Designing an antibody against a Pseudoalteromonas DUF7668 protein

The target was a DUF7668 domain-containing protein from Pseudoalteromonas: MVTKDEQKELPIPVEWRQTLHAVVKCLVKNDHYSIGKTPLVSKLPEATSIQINSYIEDYGEELISLPEDAWGSSVYVWQRGYWDVLVDLWTRNEGHSDLVLSVRVYEEQESYRFEVQMVCVF

The starting binder was an antibody Fv, made of a heavy (VH) and a light (VL) variable domain: VH: EVQLVQSGAEVKKPGSSVKVSCKASGYTFSGSTISWVRQAPGQGLEWMGVIVPLYDLTNYAQKFQGRVTITADESTSTAYMELSSLRSEDTAVYYCARRERSWRKYLDYWGQGTLVTVSS VL: NFMLTQPHSVSESPGKTVTISCTRSSGGSDIRNVQWYQQRPGSAPTTVIYEDSKRPSGVPDRFSGSIDSSSNSASLTISGLKTEDEADYYCQSYDMSKRSLVFGGGTKLTVL

Here is the predicted structure of the unmutated complex.
Amino acid sequence: MVTKDEQKELPIPVEWRQTLHAVVKCLVKNDHYSIGKTPLVSKLPEATSIQINSYIEDYGEELISLPEDAWGSSVYVWQRGYWDVLVDLWTRNEGHSDLVLSVRVYEEQESYRFEVQMVCVF
Amino acid sequence: EVQLVQSGAEVKKPGSSVKVSCKASGYTFSGSTISWVRQAPGQGLEWMGVIVPLYDLTNYAQKFQGRVTITADESTSTAYMELSSLRSEDTAVYYCARRERSWRKYLDYWGQGTLVTVSS
Amino acid sequence: NFMLTQPHSVSESPGKTVTISCTRSSGGSDIRNVQWYQQRPGSAPTTVIYEDSKRPSGVPDRFSGSIDSSSNSASLTISGLKTEDEADYYCQSYDMSKRSLVFGGGTKLTVL
């Protein structure tokens, strides 16, 4: 069940995990163009793609696909009109890294739309 | 040279809100992050939250979730911290501090601090 | 958040060496990526050590930082103590699970 509570960070809904995993897989392959081909996911603007690549390159570690453990630390929160979704990213040498993927999720009629915002360290 | 200049001291009543400003200069404002840290009289440093101005993304310490709002105005290179439902325990010096890059964890430049006194 | 525990106060004579400890509470990851800040009365903190052992430009080499994995602690060492080193010192690390900075409780250094 997806909760609209502005004060609670909650575990990411199971129904969103496949989509988020697919988005991260595009980041791992450095194939940002394919993000918009992922079902329910908006196209990644070129400027955002460049910024994400720059952050990951400066961080200096190799991203890997999300393991099941990623869902134990990743959260979502309601922001009056959309959900902020924070997915902890993993790297080959670190495992659980400091990098976070930020996604906004909008409710659209009977479904959801995912909009990638950034990759950063808080 | 990098500078963070904060707004002046404030005296507030319990139950009210305060909004402290932090004007940055000497660097590209959107290229780093701003954290807010407070220090009650005679006590230690307490992290309140951070904003990534380029994306207007925030993260708050659990203690302040629901009471703190951190914002940024890129056009004026200014960050803001608003704390609501003030209590006497919120009496403290409030600092803004910069992180050079979002992935670094060290605060390299600090504002001068803003004393907020909450008394009835 | 995990806790960083520092001694409340330490003192030592000018010219001597002092070490301030910063111990991470058990039940989590090893301590790492530790910063140290100096705060003189009435002033904002300034960085003396970052990323465990690195010194910002202008910080004298008599300030050094280290990590001891066996005790899950960091240390700030100040050799050749000067009266101007009298200040409060805070360690700081990062809590990955809360995506937040964590400060130690602070140590008052007195130079007698």

Residues are numbered sequentially along each chain, without an antibody numbering scheme. All structures and binding effects here were computed, and none has been tested by experiment.

The site surrounded the target's last residue, F122, which formed a hydrophobic patch with M118, V121 and L86. Nearby, the target presented a helix bearing Y55, D58 and Y59, and an acidic stretch that included D88, E94 and D98.

In the starting model, CDR-H2 covered target M118 and F122 using VH V52, Y55, L57 and N59. CDR-H3 spanned the gap between the helix and target D98, while CDR-L3 met target F122 and the acidic stretch through VL Y94, M96 and R99. Each candidate added one mutation to the baseline, meaning the best design up to that point, and was compared with it.

Candidate 1. When T to V at VH position 58 was modeled, the predicted stability of the complex was essentially unaffected. This CDR-H2 threonine only grazed target F122, as did the valine. The two side chains have a similar branched shape, so the result suggested that the hydroxyl contributed little. Elsewhere, VH R101 gained a hydrogen bond to target S54 and VL R32 a salt bridge to target D98, with no net benefit. The starting design remained the baseline.

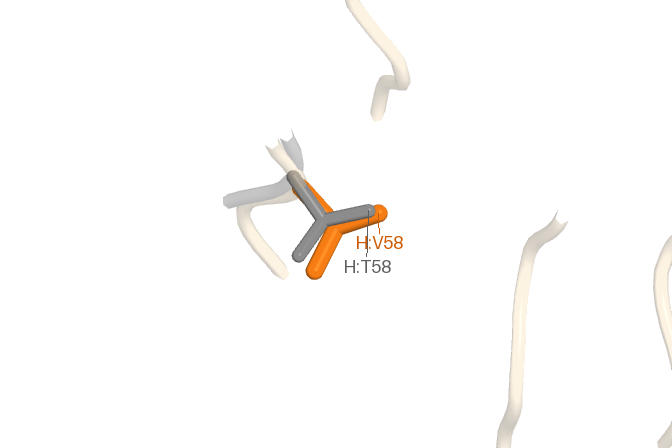
T to V at VH position 58, with the old side chain in gray and the new in orange; target residues, blue in these close-ups, are too distant to appear here. The close-ups each come from a single predicted structure, whose polar contacts are dashed; the discussion ignores those that don't recur across predictions.

Candidate 2. In the variant with M to H at VL position 96, predicted recognition of the target was far better. The methionine in CDR-L3 had rested against target H96 and S97. Histidine kept those contacts, extended to target D98, and hydrogen-bonded to both D98 and the backbone of target H96. A hydrogen-bond donor probably suited this polar stretch better than methionine did. VL R32 also gained salt bridges to target E94 and D98, while VH R101 lost its bridge to target D58 and VH W103 left target V121. This became the baseline.

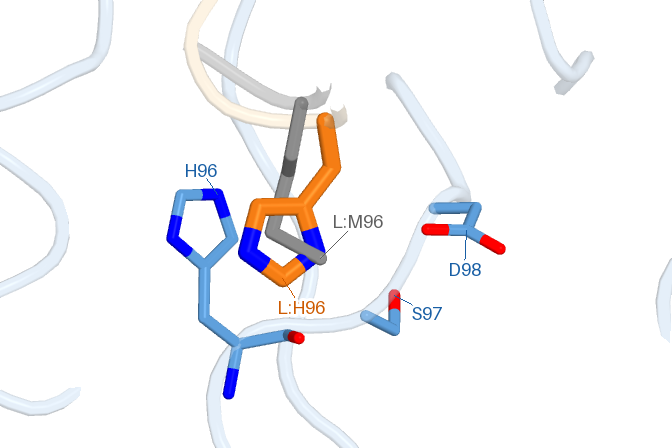
M to H at VL position 96, beside target H96, S97 and D98.

Candidate 3. The predicted binding verdict on W to P at VH position 103: improved. In the baseline, this CDR-H3 tryptophan lay against target Y55 and D58. Proline, though much smaller, touched both and Y59 as well. Its compact ring may have fitted the helix more closely, or its restricted backbone may have steadied the loop. VH L57 gained contact with target D84, and VL H96 lost its hydrogen bond to target D98. The proline was carried forward.

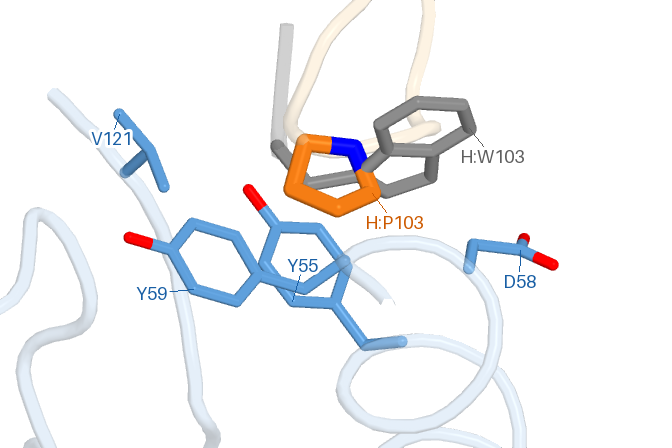
W to P at VH position 103, with target Y55, D58, Y59 and V121.

Candidate 4. Modeling Y to I at VL position 94 gave a complex predicted to be greatly destabilized. Tyrosine had contacted target D98, V121 and F122 and hydrogen-bonded to the F122 backbone. Isoleucine, shorter and without a hydroxyl, kept only the D98 contact, which likely loosened the hold on the target's tail. VH Y55 also lost its contacts with target Q117, and new polar contacts elsewhere in VL did not compensate. The tyrosine stayed.

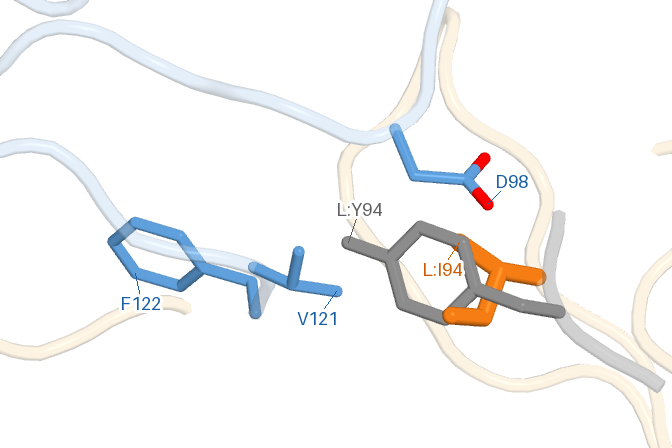
Y to I at VL position 94, near target D98, V121 and F122.

Candidate 5. With V to L at VH position 50, recognition was predicted to be far poorer. Both residues sat against target F122, but the antibody shifted its pose with leucine. VH V52 came away from target M118 and VH Y55 from target Q117, although other contacts formed, including a hydrogen bond from VH T33 to the target V121 backbone. The space beside F122 may have been too tight for an extra carbon. Valine was retained.

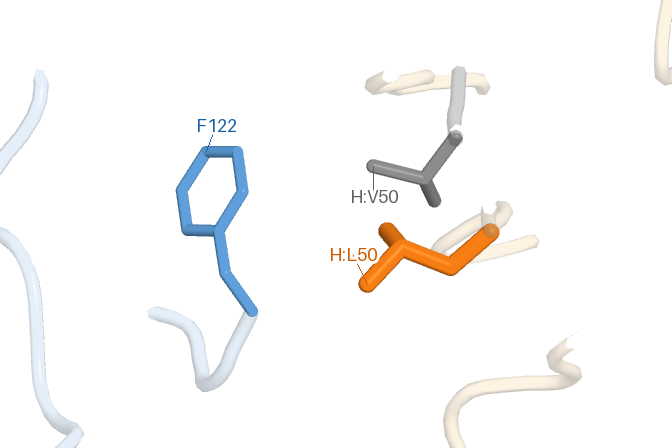
V to L at VH position 50, next to target F122.

Candidate 6. For P to D at VH position 103, the computed verdict was worsened binding. Proline's packing against target Y55, D58 and Y59 gave way to a marginal contact with D58. Aspartate removed the ring and brought a negative charge toward an acidic residue, and either change could have hurt. VH R101 picked up contact with target Y55 and a salt bridge to D58, but the baseline kept its proline.

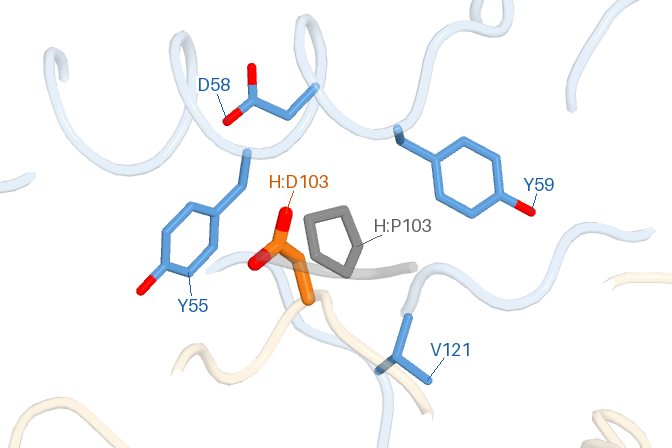
P to D at VH position 103, with target Y55, D58, Y59 and V121.

Candidate 7. When R to Y at VH position 104 was modeled, the predicted complex was strongly destabilized. Neither residue made a consistent contact with the target, so direct contacts did not explain the result. The effect may have passed through the shape of CDR-H3: VH P103 lost target Y55, and VH R99 exchanged its hydrogen bond to the target V121 backbone for a salt bridge to D98. The mutation was dropped.

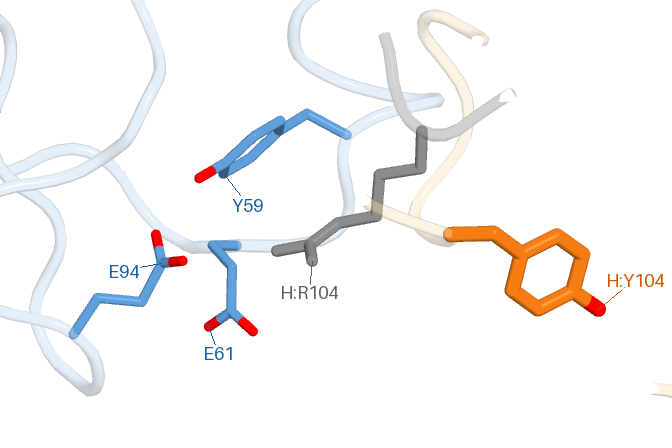
R to Y at VH position 104, with target Y59, E61 and E94.

Candidate 8. In the variant with R to G at VL position 99, expected recognition was much poorer. Arginine had tied several parts of the site together, hydrogen-bonding to the target S73 backbone, pairing with D88 and leaning on F122. Glycine has no side chain to do any of that. The model could not place this variant reliably, so its contacts could not be read. Arginine stayed.

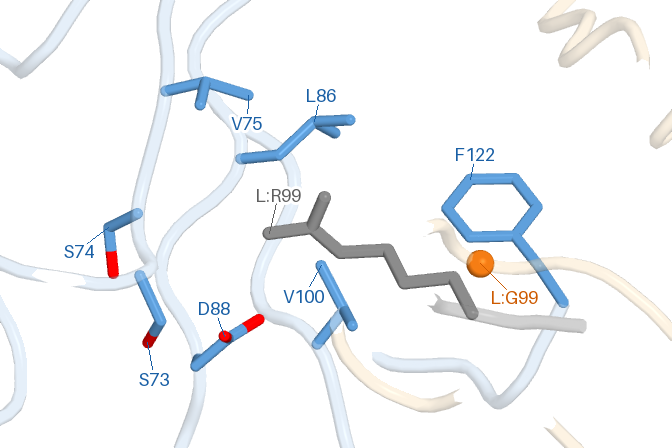
R to G at VL position 99, among target residues including S73, L86, D88 and F122.

Candidate 9. The verdict on S to H at VH position 102 was a large drop in predicted binding. Serine had only skimmed target Y55, and histidine only skimmed Y59. Around it, VH P103 lost target Y55 and VH R99 lost its hydrogen bond to the target V121 backbone, while new salt bridges formed to target D58 and D98. The bulkier ring may have reseated CDR-H3 less favorably. The baseline was unchanged.

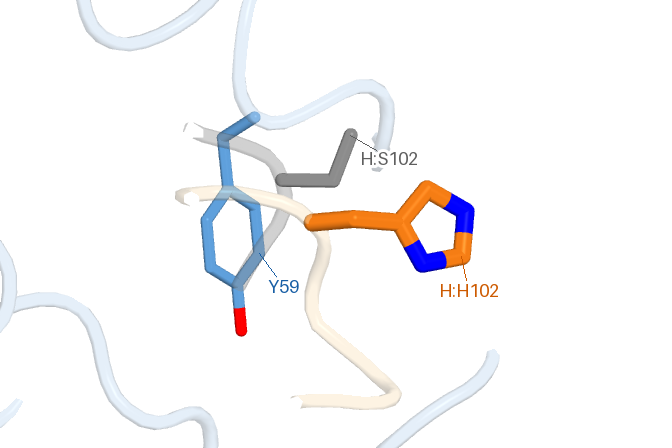
S to H at VH position 102, near target Y59, with the old binder overlaid on the new pose.

Candidate 10. When S to D at VH position 102 was modeled, the complex was predicted to be stabilized. Where serine had hardly engaged the helix, aspartate packed against target D58. VH L54 also gained contact with target M118, while VH L57 lost target D84. Neighboring negative charges would normally repel, so the contacts explained this result only partly; better packing or loop geometry may have outweighed that cost. This candidate became the baseline.

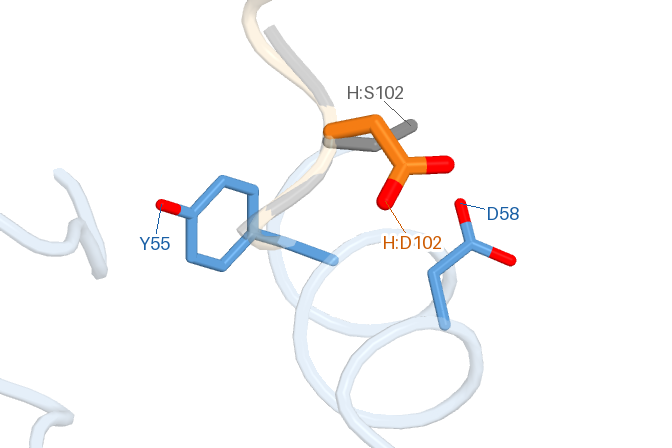
S to D at VH position 102, beside target Y55 and D58.

Candidate 11. With H to K at VL position 96, predicted recognition was intact. Lysine still touched target H96 and hydrogen-bonded to its backbone, but gave up S97 and D98, and VL R32 lost its salt bridge to target E94. Histidine and lysine shared a backbone hydrogen bond that methionine had lacked, suggesting that it mattered more than the ring itself. With no clear gain, histidine stayed.

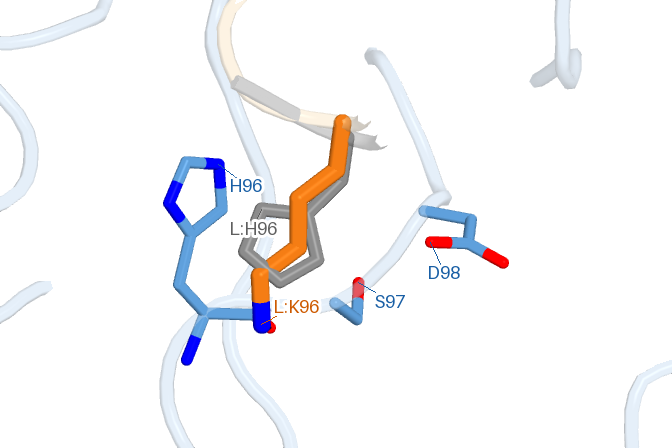
H to K at VL position 96, with target H96, S97 and D98.

Candidate 12. The predicted binding verdict on R to K at VH position 101: worsened. Arginine had lain against target Y55, which lysine scarcely reached, and VH L54 lost target M118. Since the charge was conserved, arginine's length and flat guanidinium group probably made it the better partner for an aromatic ring. The baseline kept arginine.

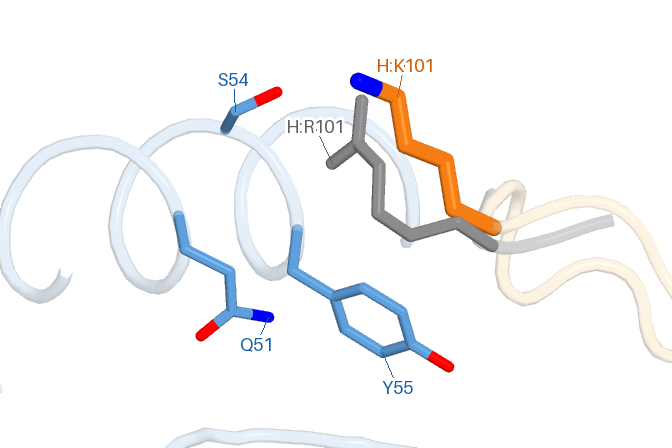
R to K at VH position 101, near target Q51, S54 and Y55.

Candidate 13. Modeling T to S at VH position 58 left the predicted complex far less stable. Both residues made only a glancing contact with target F122, which offered no explanation. Farther away, VH L54 lost target M118, and VL H96 lost its hydrogen bond to the target H96 backbone. Valine had been tolerated on an earlier baseline, so a branched side chain may have helped support CDR-H2. Threonine was retained.

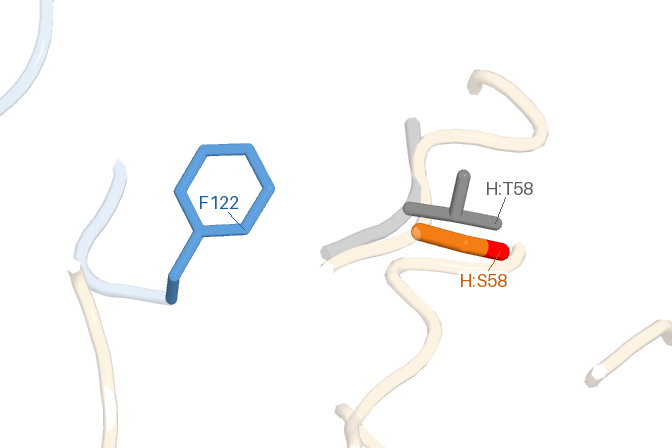
T to S at VH position 58, with target F122.

Candidate 14. In the variant with L to S at VH position 57, computed recognition was far poorer. Leucine had bridged target M118 and F122, whereas the serine variant yielded no trustworthy bound arrangement. A small polar residue probably could not cover that hydrophobic surface. Leucine stayed.

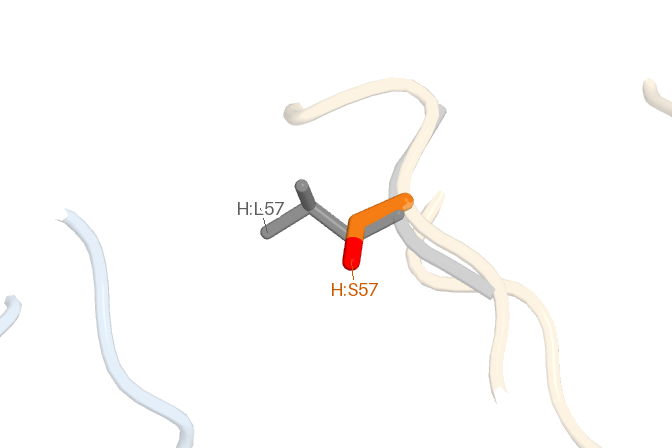
L to S at VH position 57, with the old binder overlaid on the new pose and no target residue near enough to show.

Candidate 15. For D to N at VH position 102, the verdict was sharply worsened binding in the prediction. Asparagine removed the like-charge pairing with target D58 but also lost most of the contact. The VH Y55 backbone lost a hydrogen bond to target R104, and VL H96 slipped off target S97. Relieving an apparent repulsion thus did not help, and aspartate stayed.

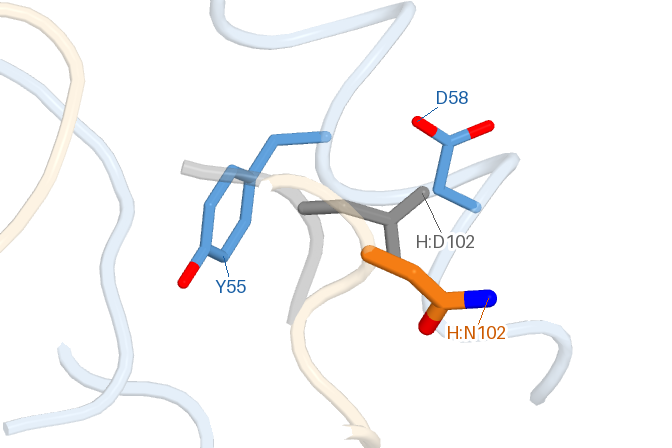
D to N at VH position 102, beside target Y55 and D58.

Candidate 16. When D to K at VH position 102 was modeled, the complex was predicted to be destabilized. Lysine touched target D58, as aspartate had, but formed no salt bridge despite its opposite charge. VH L54 lost target M118, and VL H96 lost its hydrogen bond to the target H96 backbone. This position seemed to act through the seating of the antibody more than through local charge pairing. The mutation was not kept.

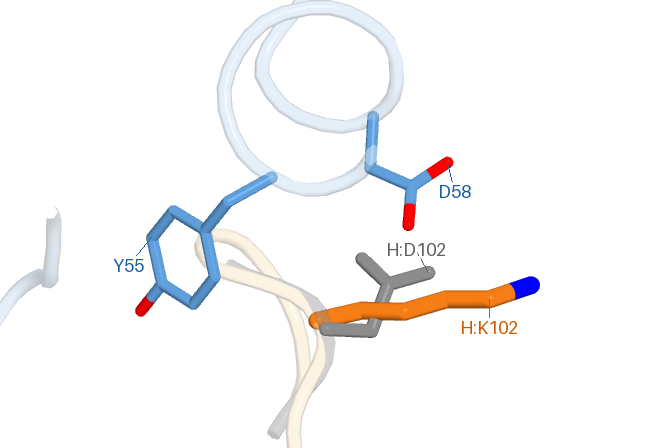
D to K at VH position 102, with target Y55 and D58.

The best design overall was candidate 10, which combined M to H at VL position 96, W to P at VH position 103 and S to D at VH position 102. Its interface was modeled with confidence, and it was predicted to bind far better than the starting antibody.

Its sequence was: VH: EVQLVQSGAEVKKPGSSVKVSCKASGYTFSGSTISWVRQAPGQGLEWMGVIVPLYDLTNYAQKFQGRVTITADESTSTAYMELSSLRSEDTAVYYCARRERDPRKYLDYWGQGTLVTVSS VL: NFMLTQPHSVSESPGKTVTISCTRSSGGSDIRNVQWYQQRPGSAPTTVIYEDSKRPSGVPDRFSGSIDSSSNSASLTISGLKTEDEADYYCQSYDHSKRSLVFGGGTKLTVL

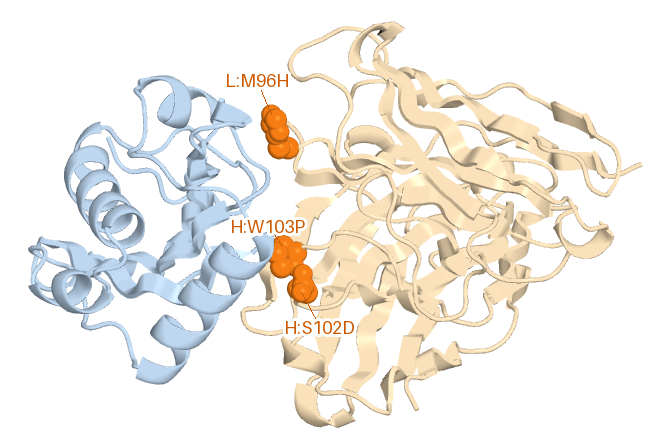
The whole final complex, with the target in pale blue, the binder in pale orange and the side chains that differ from the start as orange spheres.

For this target, the predictions favored a close fit around M118, V121 and F122. That meant hydrophobic cover from VH L57, a compact valine at VH 50, and a tyrosine at VL 94 able both to pack and to hydrogen-bond. VH V52, L54, Y55, N59 and R99 completed this region in the final model, though they were never varied. Along the acidic stretch, the favored design placed VL R99 against target D88, with the likewise unvaried VH K105 and VL R32 at target D98. VL 96 did best with a hydrogen-bond donor, either histidine or lysine. Facing the helix, the predictions favored arginine, aspartate and proline at VH 101 to 103.

The changes to avoid, by the same predictions, were extra bulk at VH 50, shorter side chains at VH 57, VL 94 or VL 99, and aspartate at VH 103. Choosing VH 102 by charge alone was a poor guide. Positions with little or no target contact also deserved care, since the models preferred a branched residue at VH 58 and arginine over tyrosine at VH 104.